Fitting a small helical binder to a CENP-V/GFA domain protein

The target is a CENP-V/GFA domain-containing protein from the bacterium Simiduia, and the sequence shown may be only one domain of it.

Target sequence: MHKSEERTLNRKAECCCGQLSVEVYGEPYLHSICHCSDCKKRTGSAFGISSYFKKDAVIAQSGKTDQYSFYHKEKNHEQIRHFCSSCGTTLYWYVSSFPDLVGIAGGCFIEDSLGEPTYSISHGGKLPWVRISEDIETNA

The binder is a minibinder of 64 residues, and the first parent sequence was this one.

Starting binder sequence: GQGRSEKIIEFIKKNIDDASDEELKEYFRMLMKAKDDAKKAGDDEMFARLLHVFRKVMLKLIDQ

The site on the target is built mostly from strands, with loops along one side. Much of it is greasy or aromatic: the target's Tyr29, Leu30, Tyr52, Phe98, Pro99, Leu101, Tyr119 and Ile121. Charged residues sit among these, including the target's Lys54, Lys75, Asp100 and Glu137. The binder meets this surface with its second and third helices and the loop that follows. Nothing here was tested at the bench: the structures and the effects on binding are all a model's predictions.

Step 1. Three replacements were made together: arginine in place of Glu22, glutamine in place of Phe28 and lysine in place of Met58. In the parent sequence, Glu22 only grazed the target's Asn76. Phe28, on helix 2, packed on the target's Phe98, Pro99 and Leu101, while Met58, on helix 3, packed on Leu30, Tyr52, Phe98 and Leu101. Checked in silico, the trio looked like a severe binder downgrade, and the parent sequence stayed as it was. The model found no docked arrangement it trusted, so no new contacts can be read. A likely reason is that polar and charged side chains had replaced two greasy ones on a greasy patch.

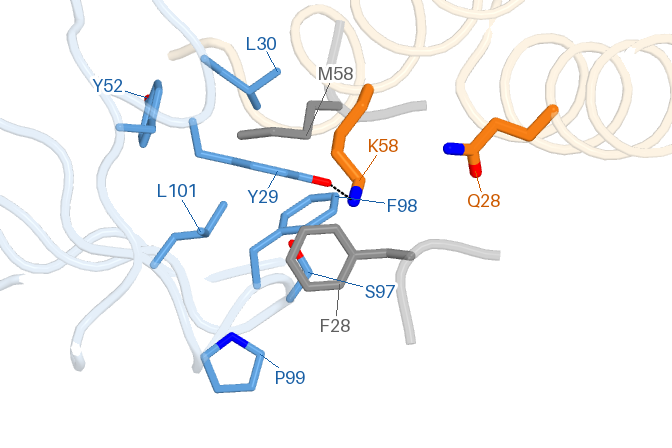
Lysine in place of Met58 and glutamine in place of Phe28, with old side chains gray, new ones orange and target residues, including Phe98 and Leu101, blue. Only one of the repeated predictions is pictured each time, with dashes for its possible hydrogen bonds; the text follows the consensus of the predictions, so the two can differ.

Step 2. One replacement was made, aspartate in place of Leu59. This helix 3 leucine had packed on the target's Leu30, Tyr119 and Ala140. The Asp59 variant was predicted to bind the target far worse, so the parent sequence was kept. Again the model gave no arrangement worth reading. Because this replacement stood alone, the predicted loss belongs to it, probably because a negative charge is poorly suited to greasy neighbors.

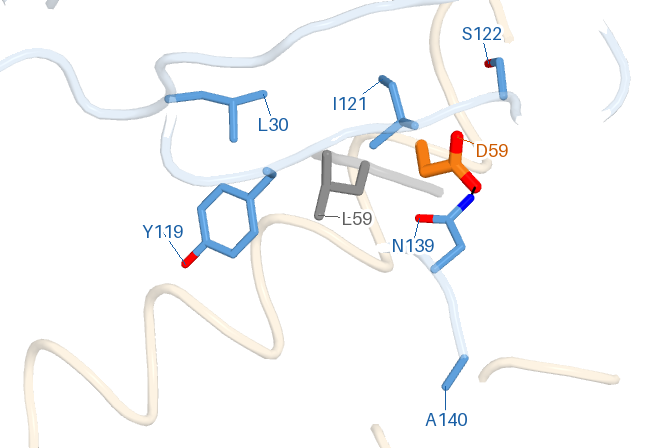
Aspartate in place of Leu59, drawn with the target's Leu30, Tyr119, Ile121 and Ala140.

Step 3. Four replacements came together: leucine in place of Met32, tyrosine in place of Phe47, valine in place of Leu51 and histidine in place of Leu61. Met32 had packed on the target's Tyr29, Lys54 and Leu101, Leu51 on Tyr29, and Leu61 on Phe98, while Phe47 lightly brushed Tyr29. The fourfold variant probably binds less strongly, by the model's estimate, and the parent sequence was unchanged. His61 gained hydrogen bonds to the target's His77 and Ser97, and Tyr47 gained one to Lys54. Val51 still packed on Tyr29, but Leu32 now met Pro99 and Asp100 instead of its old partners. The binder's Phe28 lost Pro99 and Leu101, and its Asp36 lost a salt bridge with Lys54. The new polar contacts may not have repaid these losses.

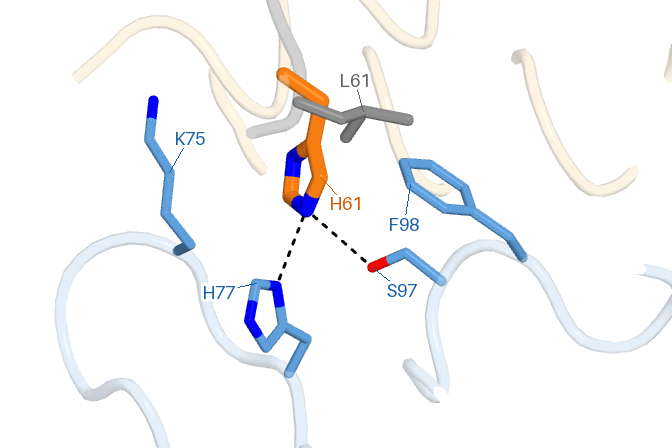
Histidine in place of Leu61, drawn with the target's Lys75, His77, Ser97 and Phe98.

Step 4. Isoleucine replaced both His52 and Met58, and leucine replaced Ile62. His52 had no steady contact with the target. Met58 still packed on the target's Leu30, Tyr52, Phe98 and Leu101, and Ile62 on Phe98 and Ile121. With these installed, the binder was expected to prove inferior, and the parent sequence stood. Leu62 kept both of its predecessor's contacts, and Ile52 made none. Ile58 held Leu30 and Phe98 but lost Tyr52 and Leu101, perhaps because isoleucine is shorter than methionine. The trio was not separated, so the blame cannot be assigned.

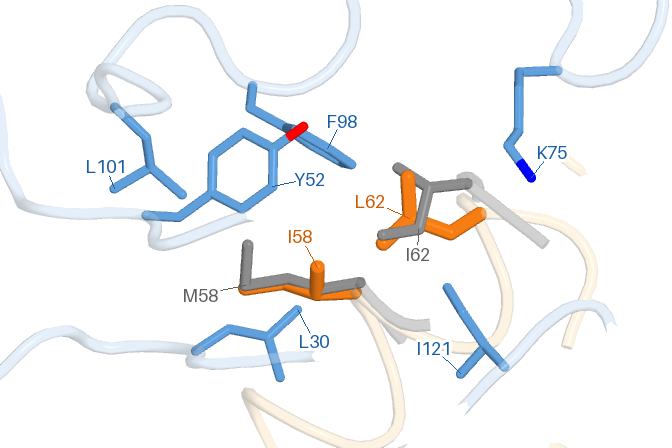
Leucine in place of Ile62 and isoleucine in place of Met58, drawn with the target's Leu30, Tyr52, Phe98, Leu101 and Ile121.

Step 5. Glutamine in place of Arg55 was tried alone. The helix 3 arginine had hydrogen-bonded to the backbone of the target's Tyr29 and packed on Tyr29 and Tyr119. The predicted binding outlook for Gln55 was positive, and this variant became the parent sequence. Gln55 kept the hydrogen bond to the Tyr29 backbone, added one to Tyr119, and packed on Leu30 and Tyr119. A neutral polar side chain probably suits this mixed spot, where it can hydrogen-bond without placing a charge beside Leu30.

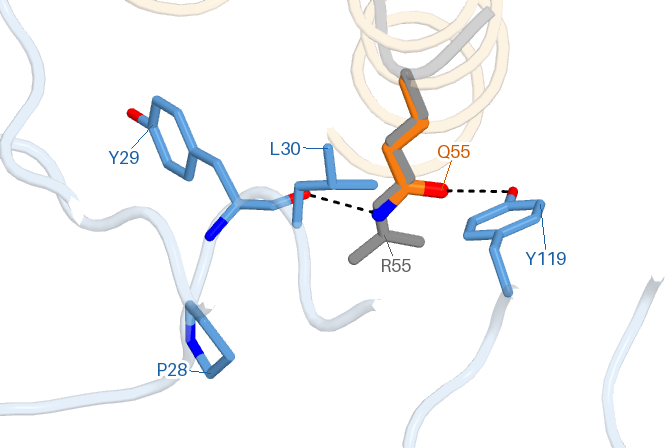
Glutamine in place of Arg55, drawn with the target's Tyr29, Leu30 and Tyr119.

Step 6. Asparagine in place of Asp63 was the only change. In the loop after helix 3, the aspartate had hydrogen-bonded to both the side chain and the backbone of the target's Ser122. Checked in silico, Asn63 looked like a wash, and the parent sequence was kept. The new residue held the side-chain hydrogen bond but not the backbone one. Asparagine is close to aspartate in size and still polar, which may be why so little changed.

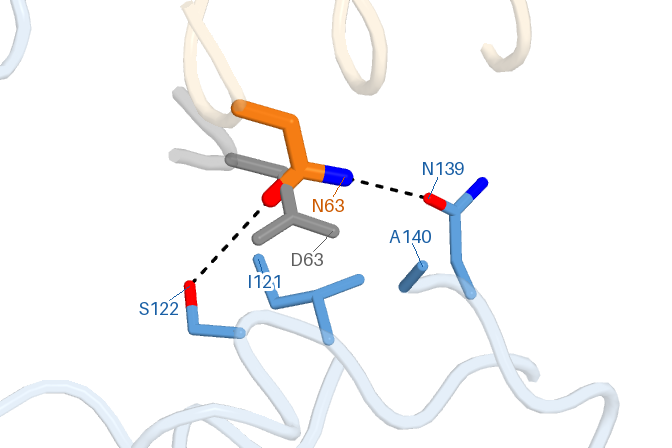
Asparagine in place of Asp63, drawn with the target's Ile121, Ser122, Asn139 and Ala140.

Step 7. Glutamine replaced Glu22, proline replaced Leu61 and methionine replaced Ile62. Glu22 barely reached the target's Asn76, and Leu61 packed on Phe98. Ile62 packed on Phe98 and Ile121, and its backbone hydrogen-bonded to Lys75. The triple variant was predicted to bind the target far worse, leaving the parent sequence in place. None of the three new residues kept a steady contact. Proline tends to disrupt helices, which may have disturbed this end of helix 3, though the three changes were not tested apart.

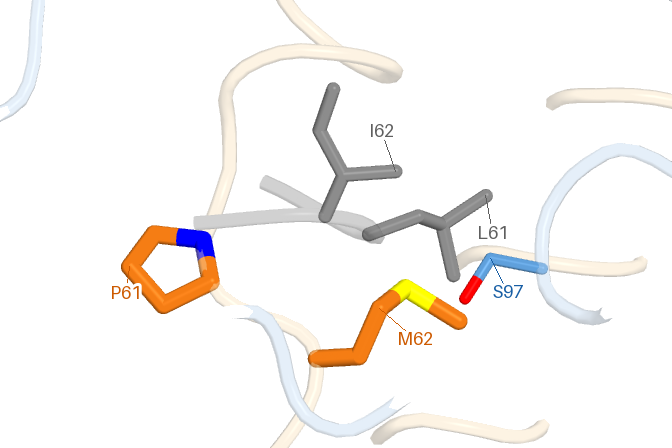
Methionine in place of Ile62 and proline in place of Leu61, with the old binder laid onto the new pose near the target's Ser97.

Step 8. Four replacements were combined: lysine in place of Phe47, glutamine in place of Lys56, tyrosine in place of Leu59 and alanine in place of Asp63. Phe47 grazed the target's Tyr29, and Lys56 formed a salt bridge with Glu137. Leu59 now packed on Leu30, Tyr119 and Ile121, and Asp63 hydrogen-bonded to Ser122. The variant probably binds far less strongly, the model suggested, and the parent sequence did not change. Lys47 and Gln56 touched nothing steadily. Tyr59 packed on Ile121 and Asn139 and hydrogen-bonded to the backbone of Ala140, while Ala63 kept only a hydrogen bond from its own backbone to Lys75. Losing the charge pair with Glu137 is one plausible contributor among several.

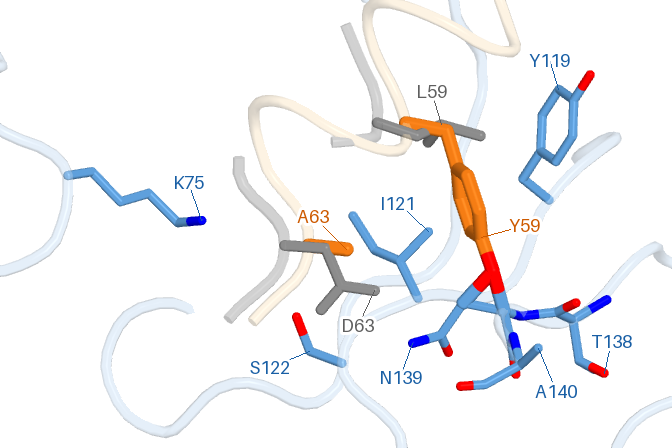
Tyrosine in place of Leu59 and alanine in place of Asp63, drawn with the target's Lys75, Tyr119, Ile121, Ser122 and Asn139.

Step 9. Leucine replaced Phe47, alanine replaced Leu51 and isoleucine replaced Lys56. Phe47 and Leu51 both faced the target's Tyr29, the first only lightly, and Lys56 paired with Glu137. With all three installed, the binder was predicted to prove far inferior, so the parent sequence remained. None of the new side chains made a steady contact. Alanine is much smaller than leucine, and isoleucine cannot pair with a negative charge; either could have contributed.

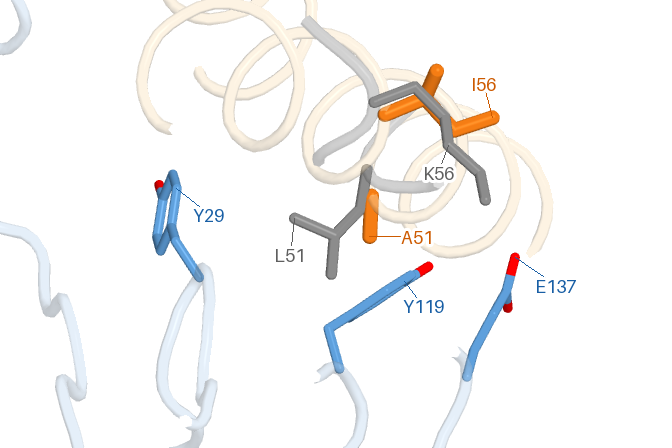
Isoleucine in place of Lys56 and alanine in place of Leu51, drawn with the target's Tyr29, Tyr119 and Glu137.

Step 10. Tryptophan replaced Met32, valine replaced Lys35, phenylalanine replaced Gln55 and tyrosine replaced Lys56. Met32 packed on the target's Tyr29 and Leu101, and Lys35 on Tyr29. Gln55 hydrogen-bonded to Tyr119 and the Tyr29 backbone, and Lys56 held its salt bridge with Glu137. The predicted binding outlook for the four together was strongly negative, and the parent sequence was retained. No trustworthy arrangement emerged. The set removed both the polar group at 55 and the positive charge at 56, a probable but unproven cause.

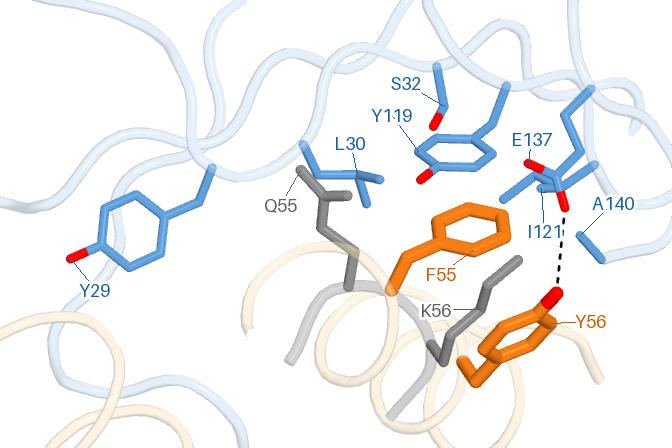
Phenylalanine in place of Gln55 and tyrosine in place of Lys56, drawn with the target's Tyr29, Leu30, Tyr119 and Glu137.

Step 11. Aspartate replaced Glu22, methionine replaced Asp36, leucine replaced Phe54 and isoleucine replaced Leu61. Glu22 hardly met the target's Asn76, Asp36 formed a salt bridge with Lys54, Phe54 packed on Tyr29, and Leu61 packed on Phe98. Checked in silico, the set looked like a wash, and the parent sequence was kept. Leu54 and Ile61 held their predecessors' contacts, as similarly greasy residues might. Met36 lost the salt bridge, and the contacts do not show clearly what offset that.

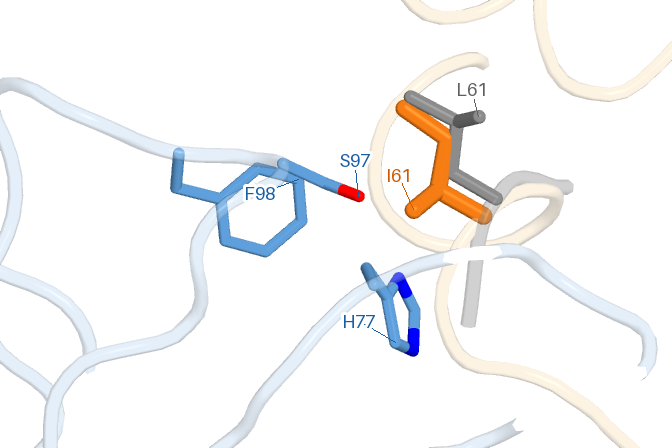
Isoleucine in place of Leu61, drawn with the target's His77, Ser97 and Phe98.

Step 12. Serine replaced both Lys25 and Phe28, and methionine replaced both Gln55 and Ile62. Lys25 only skimmed the target's Asn76 and Ser97. Phe28 packed on Phe98, Pro99 and Leu101, Gln55 hydrogen-bonded to Tyr119 and the Tyr29 backbone, and Ile62 packed on Phe98 and Ile121. This variant was predicted to bind the target far worse, and the parent sequence stood. The model offered no reliable arrangement. Serine is small and polar, so it probably could not fill Phe28's place, but the other changes may have mattered too.

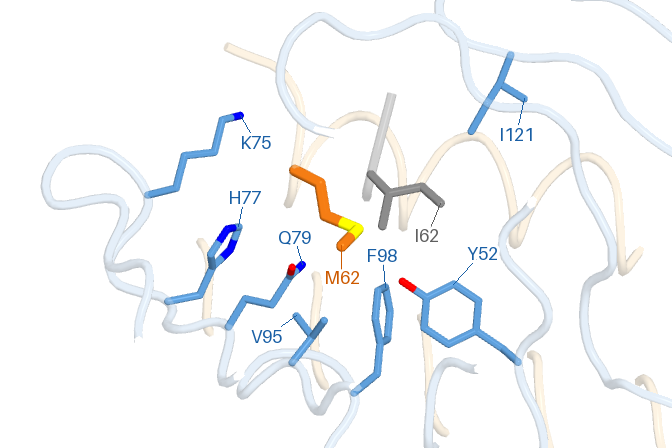
Methionine in place of Ile62, drawn with the target's Tyr52, Lys75, Phe98 and Ile121.

Step 13. Isoleucine in place of Phe47 was tested by itself. The phenylalanine made only slight contact with the target's Tyr29. The Ile47 variant probably binds less strongly, according to the model, and the parent sequence was unchanged. Ile47 made no steady contact, and the binder's Phe28 and Met32 lost Pro99 and Leu101 respectively, though Lys35 gained a hydrogen bond to Tyr29. The aromatic ring may matter here more than its light contact implies.

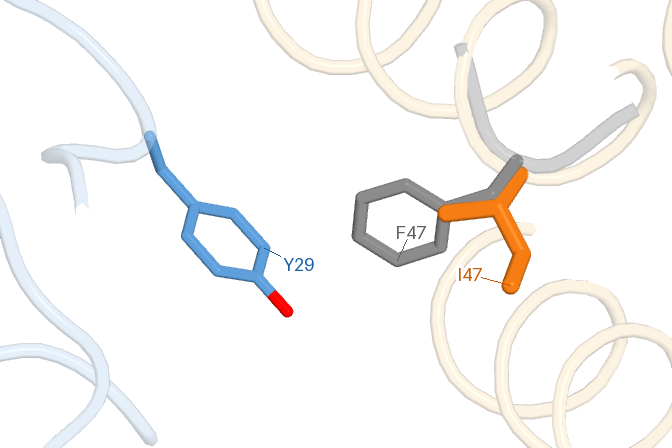
Isoleucine in place of Phe47, drawn with the target's Tyr29.

Step 14. Methionine in place of Leu59 was also a lone change. The leucine packed on the target's Leu30, Tyr119 and Ile121. With Met59 installed, the binder was expected to prove equivalent, and the parent sequence was kept. Met59 packed on the same three residues, presumably because it is also greasy and of similar size.

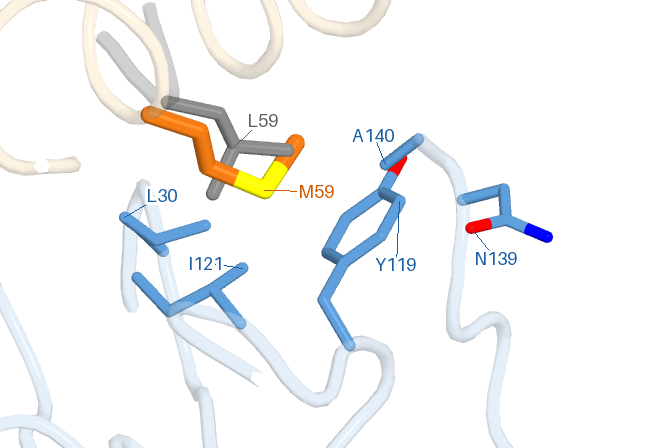
Methionine in place of Leu59, drawn with the target's Leu30, Tyr119, Ile121 and Asn139.

Step 15. Tyrosine replaced Phe28, tryptophan replaced His52, valine replaced Leu59 and glutamine replaced Asp63. Phe28 packed on the target's Phe98, Pro99 and Leu101, and His52 barely met Tyr119. Leu59 packed on Leu30, Tyr119 and Ile121, and Asp63 hydrogen-bonded to Ser122. The predicted binding outlook for the set was positive, and it became the parent sequence. Tyr28 still packed on Phe98 and Pro99 and gained hydrogen bonds to the side chain and backbone of Asp100. Val59 packed on Tyr119, Ile121 and Ala140, Gln63 kept the hydrogen bond to the Ser122 backbone, and Trp52 made no steady contact. Tyrosine's combination of ring and hydroxyl probably helped, but the four were never separated.

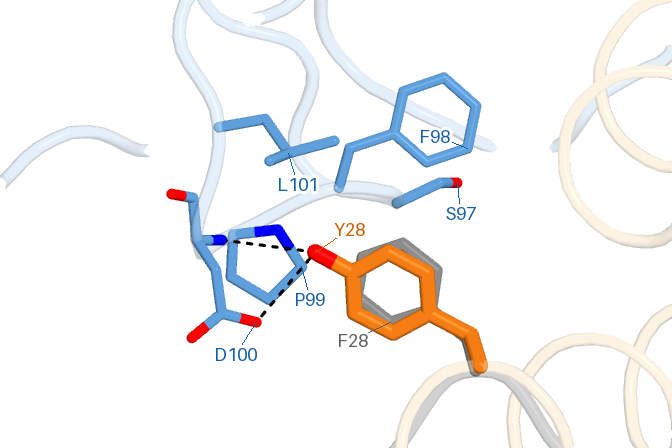
Tyrosine in place of Phe28, drawn with the target's Phe98, Pro99, Asp100 and Leu101.

Step 16. Threonine replaced Lys35, leucine replaced Ile62 and serine replaced Gln63. Lys35 packed on the target's Tyr29, Ile62 on Phe98 and Ile121, and Gln63 on Ile121 with a hydrogen bond to the Ser122 backbone. Checked in silico, the trio looked like a binder upgrade, and it became the parent sequence. Leu62 kept its packing, while Thr35 and Ser63 made only faint contact. Elsewhere, the binder's Lys56 gained a hydrogen bond to Tyr119, Val59 regained Leu30, and Met32 regained Leu101 but lost Tyr29. The direct contacts of the new residues do not explain the gain; the shifts around them may.

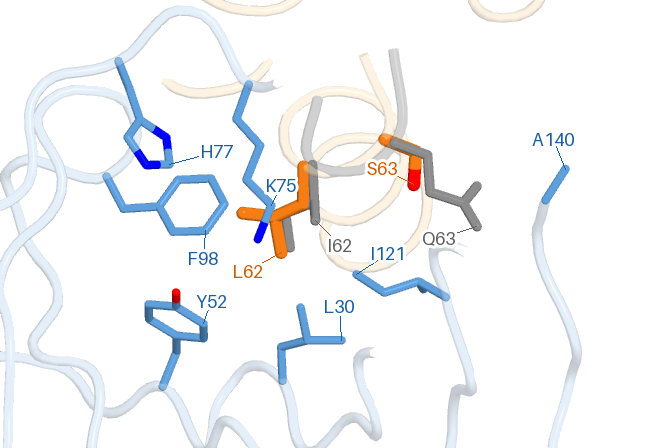
Leucine in place of Ile62 and serine in place of Gln63, drawn with the target's Lys75, Phe98 and Ile121.

That last parent sequence was the best design overall, predicted to bind far better than the starting one.

Final binder sequence: GQGRSEKIIEFIKKNIDDASDEELKEYYRMLMKATDDAKKAGDDEMFARLLWVFQKVMVKLLSQ

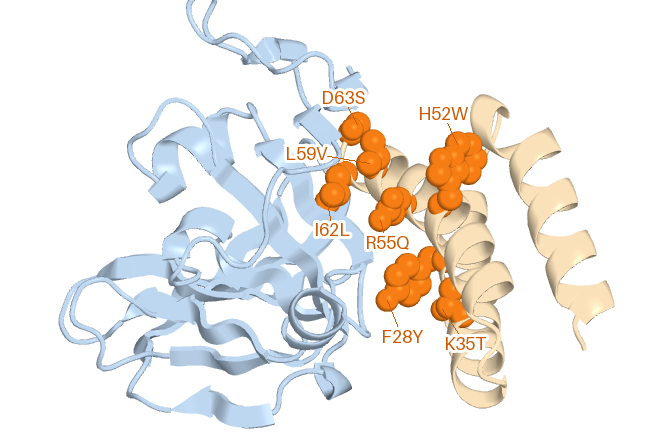
The whole final complex, with the target pale blue, the binder pale orange and the side chains that differ from the start shown as orange spheres.

What this target wants from a binder

The predictions favor a greasy core with polar residues at chosen points. Against the target's Phe98 and Pro99, position 28 favors an aromatic residue: phenylalanine served, and tyrosine, which also reached Asp100, came in with a gain. Glutamine and serine there appeared only in sets that fared badly. Methionine is the safest choice at 58, where it spans Leu30, Tyr52, Phe98 and Leu101, although its substitutes were never tested alone.

Position 59 calls for a greasy side chain facing Leu30, Tyr119 and Ile121. Leucine and methionine looked equal, valine arrived in a better set, and aspartate alone was very damaging. Leucine or isoleucine suits 61 and 62, while proline at 61 and methionine at 62 are best avoided, with the caution that each was tried only in company. Near Tyr29, phenylalanine at 47 is favored over isoleucine, and leucine at 51 is a sensible choice to keep.

Position 55 favors glutamine, which looked better than arginine in a direct comparison; greasy replacements there occurred only in failing sets. Lysine at 56 can pair with the target's Glu137, and every set that removed it was predicted to be much weaker, though never by that change alone. Position 63 seems forgiving of small or polar residues: asparagine matched aspartate, and glutamine and serine came in with gains. The salt bridge from Asp36 to the target's Lys54 looks useful but not essential, since a set without it held level.